Biochemist: One lysine stands out on a helix of our target, the flagellar biosynthesis regulatory protein FlaF from Pseudomonadota: the starting antibody Fv surrounds it with acidic side chains.

The target sequence is: MMQGANAYAKVARSALSPREAEAAVLLKAAGRLQAFSGQELSSSAGLNEALMFNQKVWTILAGAVADPTNPLPDEIRQNVTNIAVYVFRTIIDVMIEPSARKLDALVSLNHHLAAGLQGSPVPSAS

The starting design is: VH: QVQLQESGPGLVKPSQTLSLTCSFSGFSLSNVGYLVGWIRQPSGKGLEWLAHITASGRTLYNPSLKSRLTISKDTSKNQVSLKITSVTAADTAVYFCARTDVVDGEIDSWGQGTLVTVSS VL: DIQMTQSTSSLSASVGDRVTITCRASQSIDNYLNWYQQKPGKAVKLLIYWASNLQSGVPSRFSGSGSGTDYTLTISSLQQEDFATYFCQQVESAHLTFGQGTKLEIK

The two are predicted to dock like this:
């Protein structure tokens, strides 16, 4: 459960369950990053702002799965923690040297987790 | 590219039910990050929000009109519908379908609008 | 309900002018404020969200500012295509409300 739910507009808090709100924030962060896909990447204030937003989202999420009262199974909580470490490292890497492949990976991880939070089947990798 | 298009009857008689359909492309309402909803604008007047529907099917209505409004969706057809019962001349307006981002609440895509006239 | 007031219903300006449009909320809305542009025959267009964030694809001559109850939209150097009606909208409450609009006309 993300403490950042208080940052949503009241229409979102009225309309969404806590899991939906978490998924929506992950999807918003992915969308902001995806705006830089498909073009020649360079460091910019806009890209860095999108990366910092995603870092904030994953920081809150990592804190939530570390809470022992979190109802997710321990294996899932550990997997999310491990993915968060990769995400934090990759954000730093993209800030230093922008990479379309790494940016696309961040977008994909957010989509994957958002789907998992909603109980949807996770798209399989080959 | 996100696109939304309204369709409706053009002319409706007083006391009847007004039905509108929004067909959209470039996103899916299975995405919990979006709402689809309806806004109207009477001639020479401001914008009035009517309703939103979520990916899970939860509905939000303008409280002053709630008893007359029904919003529904068909996710597989990328369609959202609005019904307004017991219409009067005051319901004559341009009706817009719109997509709202739920996190900050901005309407980031609007349809072109469809005029509905309620004529005695 | 949160009432949104745009005190100026019509504003005349020339190409190249700096234009400021104001919007006041009946109570604090914590930057939950958006700006839209409406032209006849065209879809309404989002310009600014969260009081000051520029929507993708919107020219940088548009900017938003303000806090609490008082917000502004600024066009730094007016272009021919900017003559339109501009609406503010609050999203702090679940009952979404709009300002009545400010029509920007050629002087």
């Amino acid at each position: 459960m993300m403490q950042g739910a208080n940052a949503y507009a009241k229409v979102a808090r009225s309309a969404l369950s806590p899991r939906e709100a978490e998924a929506a924030v992950l999807l918003k962060a992915a969308g902001r990053l995806q705006a830089f896909s498909g073009q020649e990447l360079s460091s910019s204030a806009g890209l860095n702002e999108a990366l910092m937003f995603n870092q904030k989202v994953w920081t809150i999420l990592a804190g939530a799965v570390a809470d022992p009262t979190n109802p997710l199974p321990d294996e899932i909580r550990q997997n999310v923690t491990n993915i968060a470490v990769y995400v934090f490292r990759t954000i730093i890497d993209v800030m230093i040297e922008p990479s379309a492949r790494k940016l696309d990976a961040l977008v994909s991880l957010n989509h994957h987790l958002a789907a998992g939070l909603q109980g949807s089947p996770v798209p399989s990798a080959s | 590219q996100v696109q939304l298009q309204e369709s409706g009857p053009g002319l409706v008689k007083p006391s009847q039910t007004l039905s509108l359909t929004c067909s959209f492309s470039g996103f899916s309402l299975s995405n919990v990050g979006y709402l689809v909803g309806w806004i109207r604008q009477p001639s020479g007047k401001g914008l009035e929000w009517l309703a939103h529907i979520t990916a899970s099917g939860r509905t939000l209505y303008n409280p002053s009109l709630k008893s007359r409004l029904t919003i529904s969706k068909d996710t597989s057809k990328n369609q959202v519908s609005l019904k307004i019962t017991s219409v009067t001349a005051a319901d004559t307006a341009v009706y817009f379908c719109a997509r709202t981002d739920v996190v900050d609440g901005e309407i980031d895509s609007w349809g072109q609008g469809t005029l509905v006239t309620v004529s005695s | 309900d949160i009432q949104m007031t745009q005190s100026t219903s019509s504003l005349s300006a020339s190409v190249g002018d700096r234009v400021t449009i104001t919007c006041r909320a009946s109570q604090s809305i914590d930057n939950y404020l958006n700006w839209y542009q409406q032209k006849p025959g065209k879809a309404v267009k989002l310009l600014i969200y969260w009081a000051s964030n520029l929507q993708s694809g919107v020219p940088s001559r548009f900017s938003g500012s303000g806090s609490g109850t008082d917000y502004t939209l600024t066009i730094s150097s007016l272009q021919q295509e900017d003559f339109a009606t501009y609406f503010c909208q609050q999203v702090e409450s679940a009952h979404l409300t709009f300002g009545q609009g400010t029509k920007l006309e050629i002087k």

How should I read this complex?

Structural biologist: Every structure and binding outcome here is computed, and none is measured. HC and LC mark the antibody's heavy and light chains, and numbering is sequential along each chain. Your lysine is target K28, modelled in salt bridges with HC D101, D104 and E106 of CDR-H3.

Biochemist: Is HC D101->Y a neutral change as far as binding goes?

Structural biologist: No, it's predicted to be detrimental. The aspartate lies against target K28 and pairs with its charge. Tyrosine is bulkier and uncharged, so losing the salt bridge is a plausible cause, but its position is too uncertain to describe new contacts. The starting sequence remains the working design.

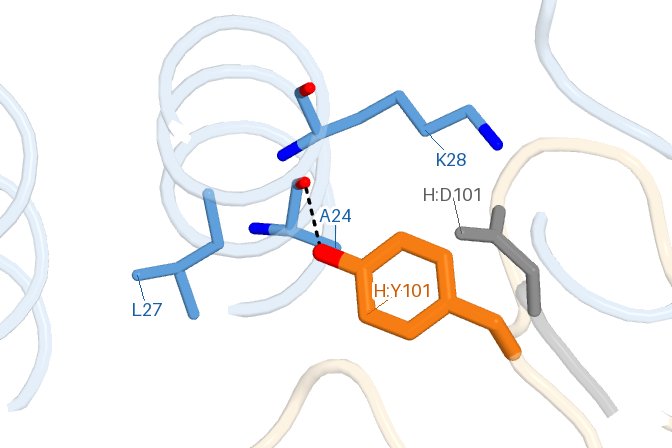
HC D101->Y beside target A24, L27 and K28, with the old side chain gray, the new one orange and the target's residues blue. Here and below, any dashes link polar atoms that lie close in one sampled model; the text counts only contacts that most of the models share.

Biochemist: How does LC E92->Q alter the way the antibody recognises the target?

Structural biologist: Predicted recognition is essentially unchanged. This CDR-L3 glutamate rests against target K10 and forms a salt bridge with it, whereas glutamine only grazes the lysine. That charge pair seems to contribute little, and the glutamate stays.

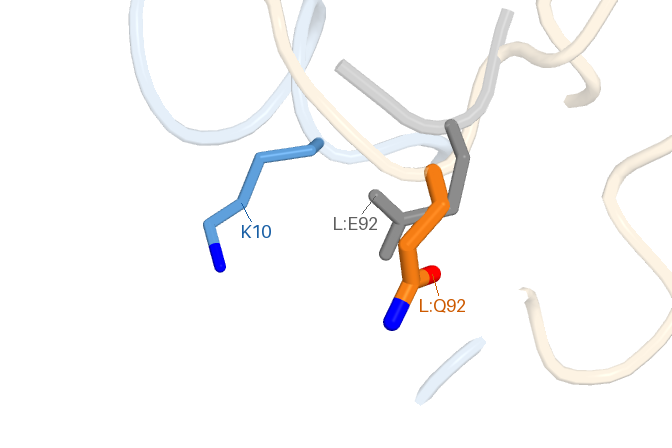
LC E92->Q with target K10.

Biochemist: Any binding penalty from HC V32->K?

Structural biologist: Yes, the prediction shows a penalty. The valine, in CDR-H1, nestles against target A23, A24 and Q118. The lysine can't be placed reliably, though a long, charged side chain would presumably suit those small, nonpolar alanines poorly. The working design keeps valine.

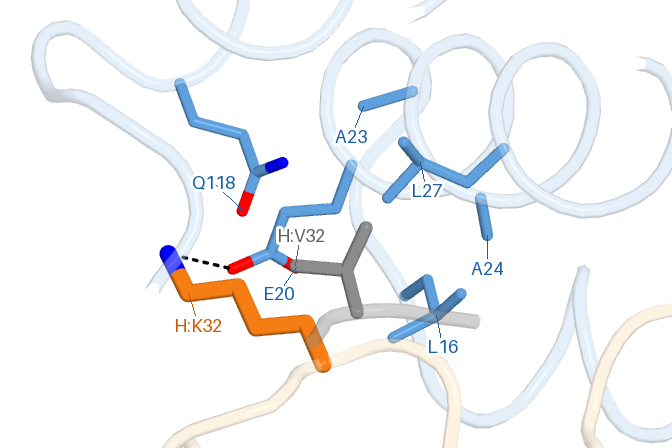
HC V32->K amid target L16, E20, A23, A24, L27 and Q118.

Biochemist: Back in CDR-H3, is HC E106->Y neutral for binding?

Structural biologist: No, it's computed to be beneficial. The salt bridge to target K28 becomes a hydrogen bond. Elsewhere, HC V102 gains contact with target A12 and LC W50 with target A9, while HC L60 loses target A15. With HC D101 and D104 already beside the lysine, another negative charge may be less useful than an aromatic ring. This variant becomes the working design.

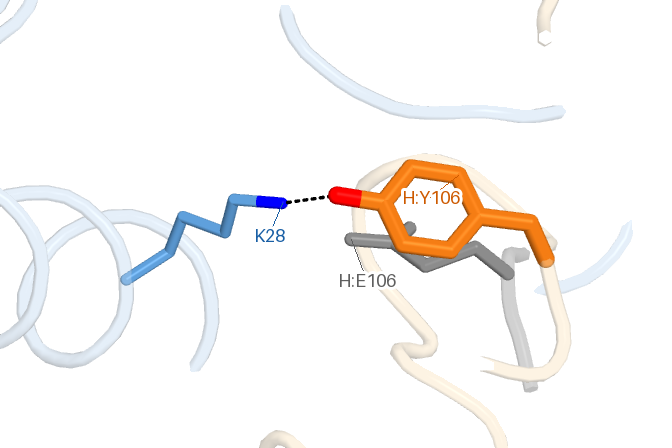
HC E106->Y with target K28.

Biochemist: What does HC S56->Y do to recognition?

Structural biologist: Recognition is predicted to worsen. The CDR-H2 serine hydrogen-bonds to target E20. Tyrosine leans on that glutamate instead and hydrogen-bonds to target Q118. HC L35 picks up target A15, but HC V32 loses contact with target E20. The short hydroxyl side chain apparently fits this spot better, so serine stays.

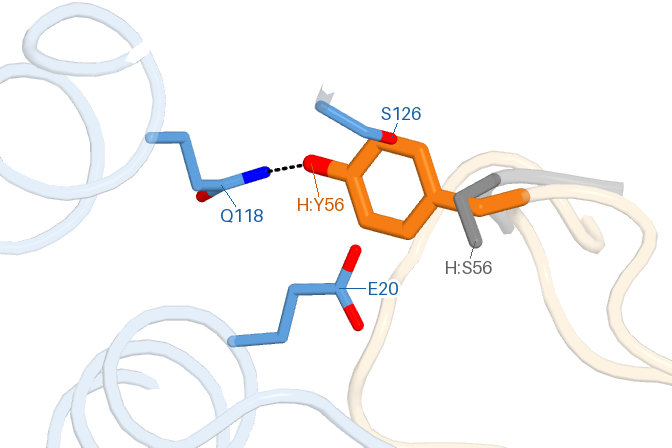
HC S56->Y near target E20, Q118 and S126.

Biochemist: Does HC D101->E carry a binding penalty?

Structural biologist: None is predicted, and no bonus either. Glutamate preserves both the packing and the salt bridge with target K28, although HC V103 loses contact with target Y8. The position seems to tolerate extra length when the charge is kept. The working design retains aspartate.

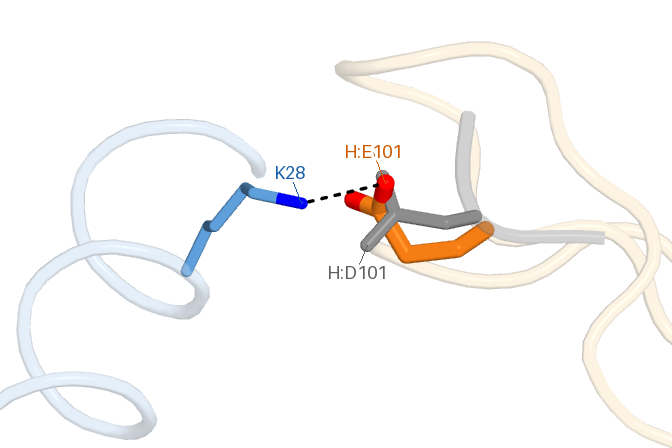
HC D101->E with target K28.

Biochemist: Is HC Y106->F a neutral substitution?

Structural biologist: Yes, about neutral for predicted binding. Without the hydroxyl, the hydrogen bond to target K28 disappears, and the ring only brushes the lysine. So the earlier gain probably owes more to the ring, or to removing the glutamate, than to that hydrogen bond. Tyrosine is carried forward.

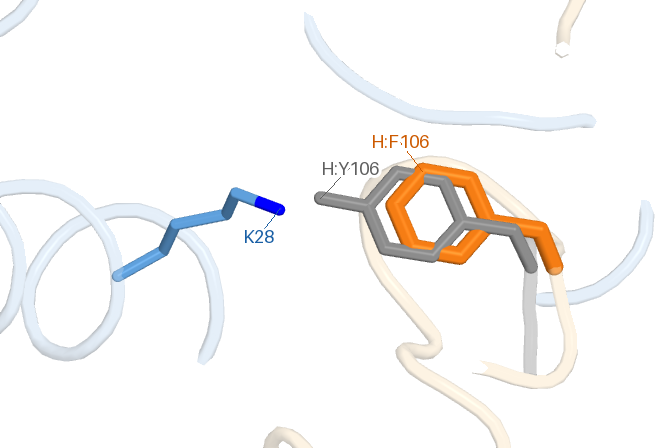
HC Y106->F with target K28.

Biochemist: How does LC V91->H, in CDR-L3, affect recognition?

Structural biologist: Modelled recognition improves. Valine makes only glancing contact with target K10 and V11, and histidine is similarly marginal against target A9 and K10. HC L35 gains packing with target V11, while packing is lost between HC V102 and target A12, HC V103 and target Y8, and LC E92 and target K10. These contacts don't readily explain the improvement. Histidine joins HC Y106 in the working design.

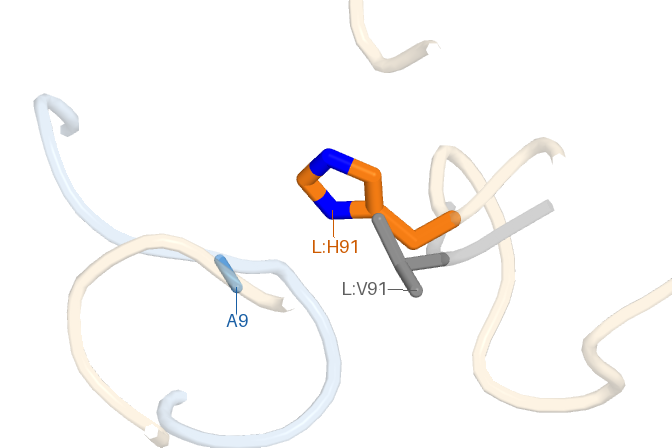
LC V91->H beside target A9.

Biochemist: Any cost to binding from HC V103->I?

Structural biologist: No expected cost, and no real gain. Both side chains sit against target A24, V25 and K28, and this CDR-H3 position keeps its backbone hydrogen bond to the backbone of target A9. Isoleucine also reaches target Y8, while HC T54 gains target A15 and HC V102 regains target A12. Additional contacts don't necessarily make a better design, and valine stays.

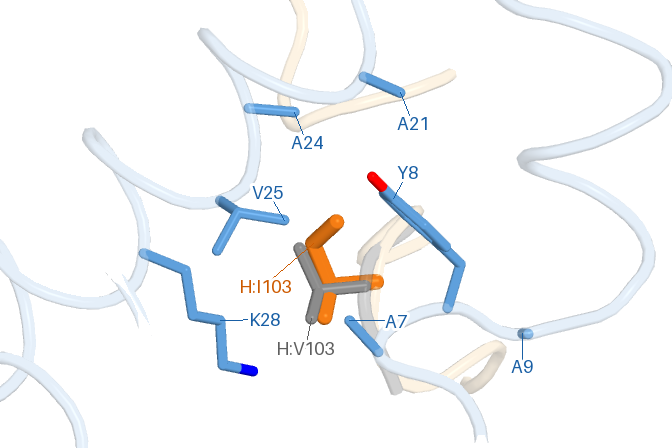
HC V103->I among target A7, Y8, A9, A21, A24, V25 and K28.

Biochemist: Is binding indifferent to HC D104->S?

Structural biologist: No, the substitution is predicted to hurt. Serine offers target K28 a hydrogen bond in place of the salt bridge. Its CDR-H3 neighbours change too: HC D101 no longer packs against that lysine, and HC Y106 loses its hydrogen bond to it. HC L35 loses target V11, though HC V102 recovers target A12. I infer that this aspartate helps organise the loop around the lysine, and the working design keeps it.

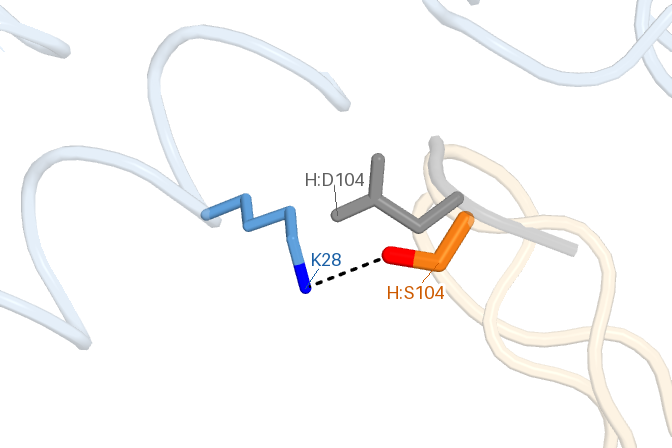
HC D104->S with target K28.

Biochemist: How does recognition respond to HC G33->L?

Structural biologist: It improves in the prediction. Glycine, in CDR-H1, has no side chain to offer and scarcely meets target A24. Leucine reaches target L27 and K28, and HC T54 gains packing against target A15 and L16. A likely benefit is nonpolar contact with the target's leucine and the hydrocarbon stretch of its lysine. This variant is now the working design.

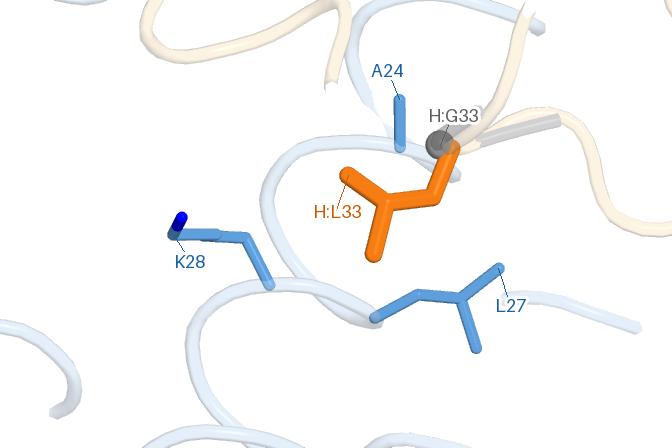
HC G33->L beside target A24, L27 and K28.

Biochemist: Any binding penalty from HC D101->G?

Structural biologist: Yes, a large predicted penalty. Glycine can supply neither the aspartate's salt bridge nor its side-chain packing with target K28. It may also loosen CDR-H3, but the modelled geometry is too doubtful to tell. Aspartate stays.

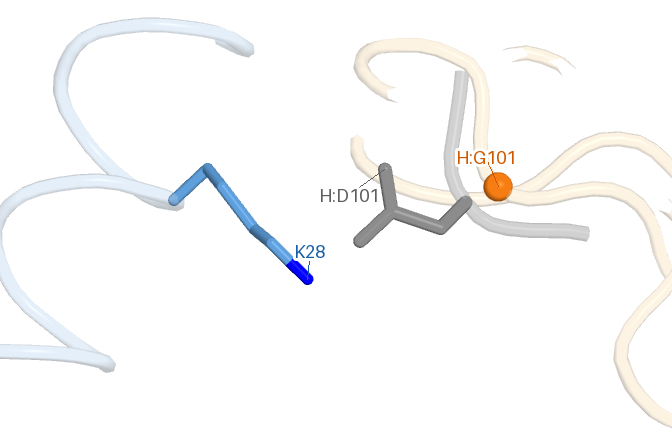
HC D101->G with target K28.

Biochemist: Is LC H91->R neutral as far as binding goes?

Structural biologist: No, it's computed to be detrimental. Histidine lightly touches target A9 and K10, and arginine merely skims target A7, Y8 and V11, so the contacts again say little. A long, positive side chain might be unwelcome near target K10, but that is conjecture. The working design keeps histidine.

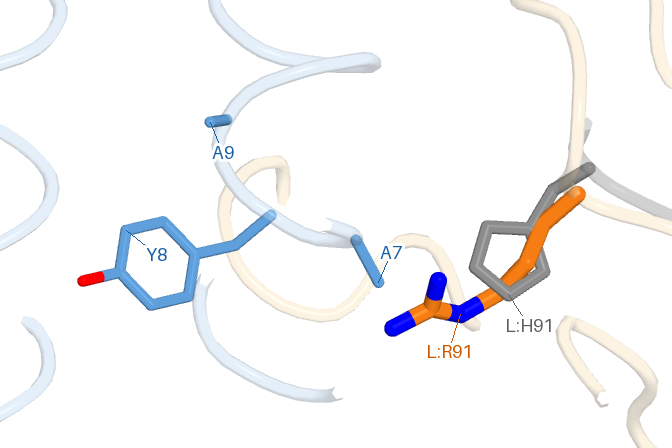
LC H91->R near target A7, Y8 and A9.

Biochemist: With LC H91 and HC L33 now present, how does HC D101->E alter recognition?

Structural biologist: Predicted recognition is again about the same. Glutamate lies against target K28 and forms the salt bridge, just as aspartate does. Set beside the tyrosine and glycine variants, this suggests that negative charge matters more here than exact length. Aspartate is retained.

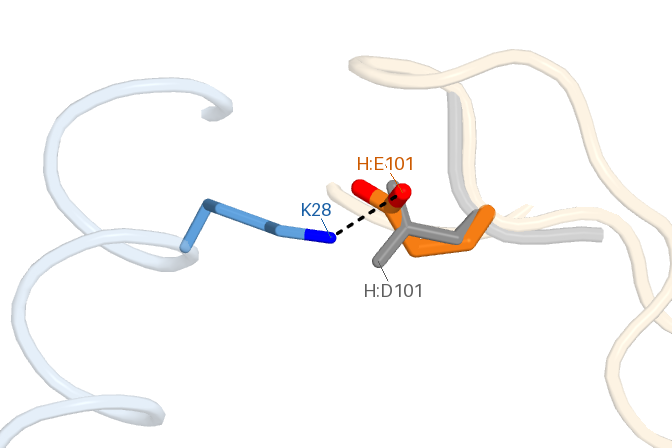
HC D101->E next to target K28.

Biochemist: Which design comes out best overall?

Structural biologist: The one combining HC E106->Y, LC V91->H and HC G33->L. It is predicted to bind far better than the starting design, with moderate confidence in the modelled interface.

Its sequence is: VH: QVQLQESGPGLVKPSQTLSLTCSFSGFSLSNVLYLVGWIRQPSGKGLEWLAHITASGRTLYNPSLKSRLTISKDTSKNQVSLKITSVTAADTAVYFCARTDVVDGYIDSWGQGTLVTVSS VL: DIQMTQSTSSLSASVGDRVTITCRASQSIDNYLNWYQQKPGKAVKLLIYWASNLQSGVPSRFSGSGSGTDYTLTISSLQQEDFATYFCQQHESAHLTFGQGTKLEIK

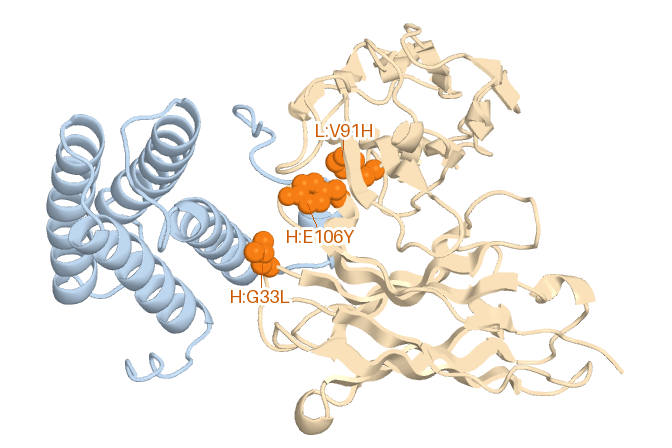
The whole final complex, with the target pale blue, the antibody pale orange and the side chains that differ from the start as orange spheres.

Biochemist: So what does this target want from a binder?

Structural biologist: The predictions favor acidic side chains around target K28: aspartate or glutamate at HC 101, and aspartate at HC 104. At HC 106 they prefer an aromatic ring to glutamate, with or without a hydroxyl.

Along the same helix, they favor nonpolar packing: valine at HC 32 against target A23 and A24, leucine at HC 33 against target L27 and K28, and valine or isoleucine at HC 103 against target A24, V25 and K28. Serine at HC 56 suits target E20. Histidine is preferred at LC 91 for reasons that remain unclear, while the salt bridge from LC 92 to target K10 appears dispensable.

They argue against removing the charge at HC 101 or 104, above all with glycine at HC 101, and against lysine at HC 32, tyrosine at HC 56 or arginine at LC 91.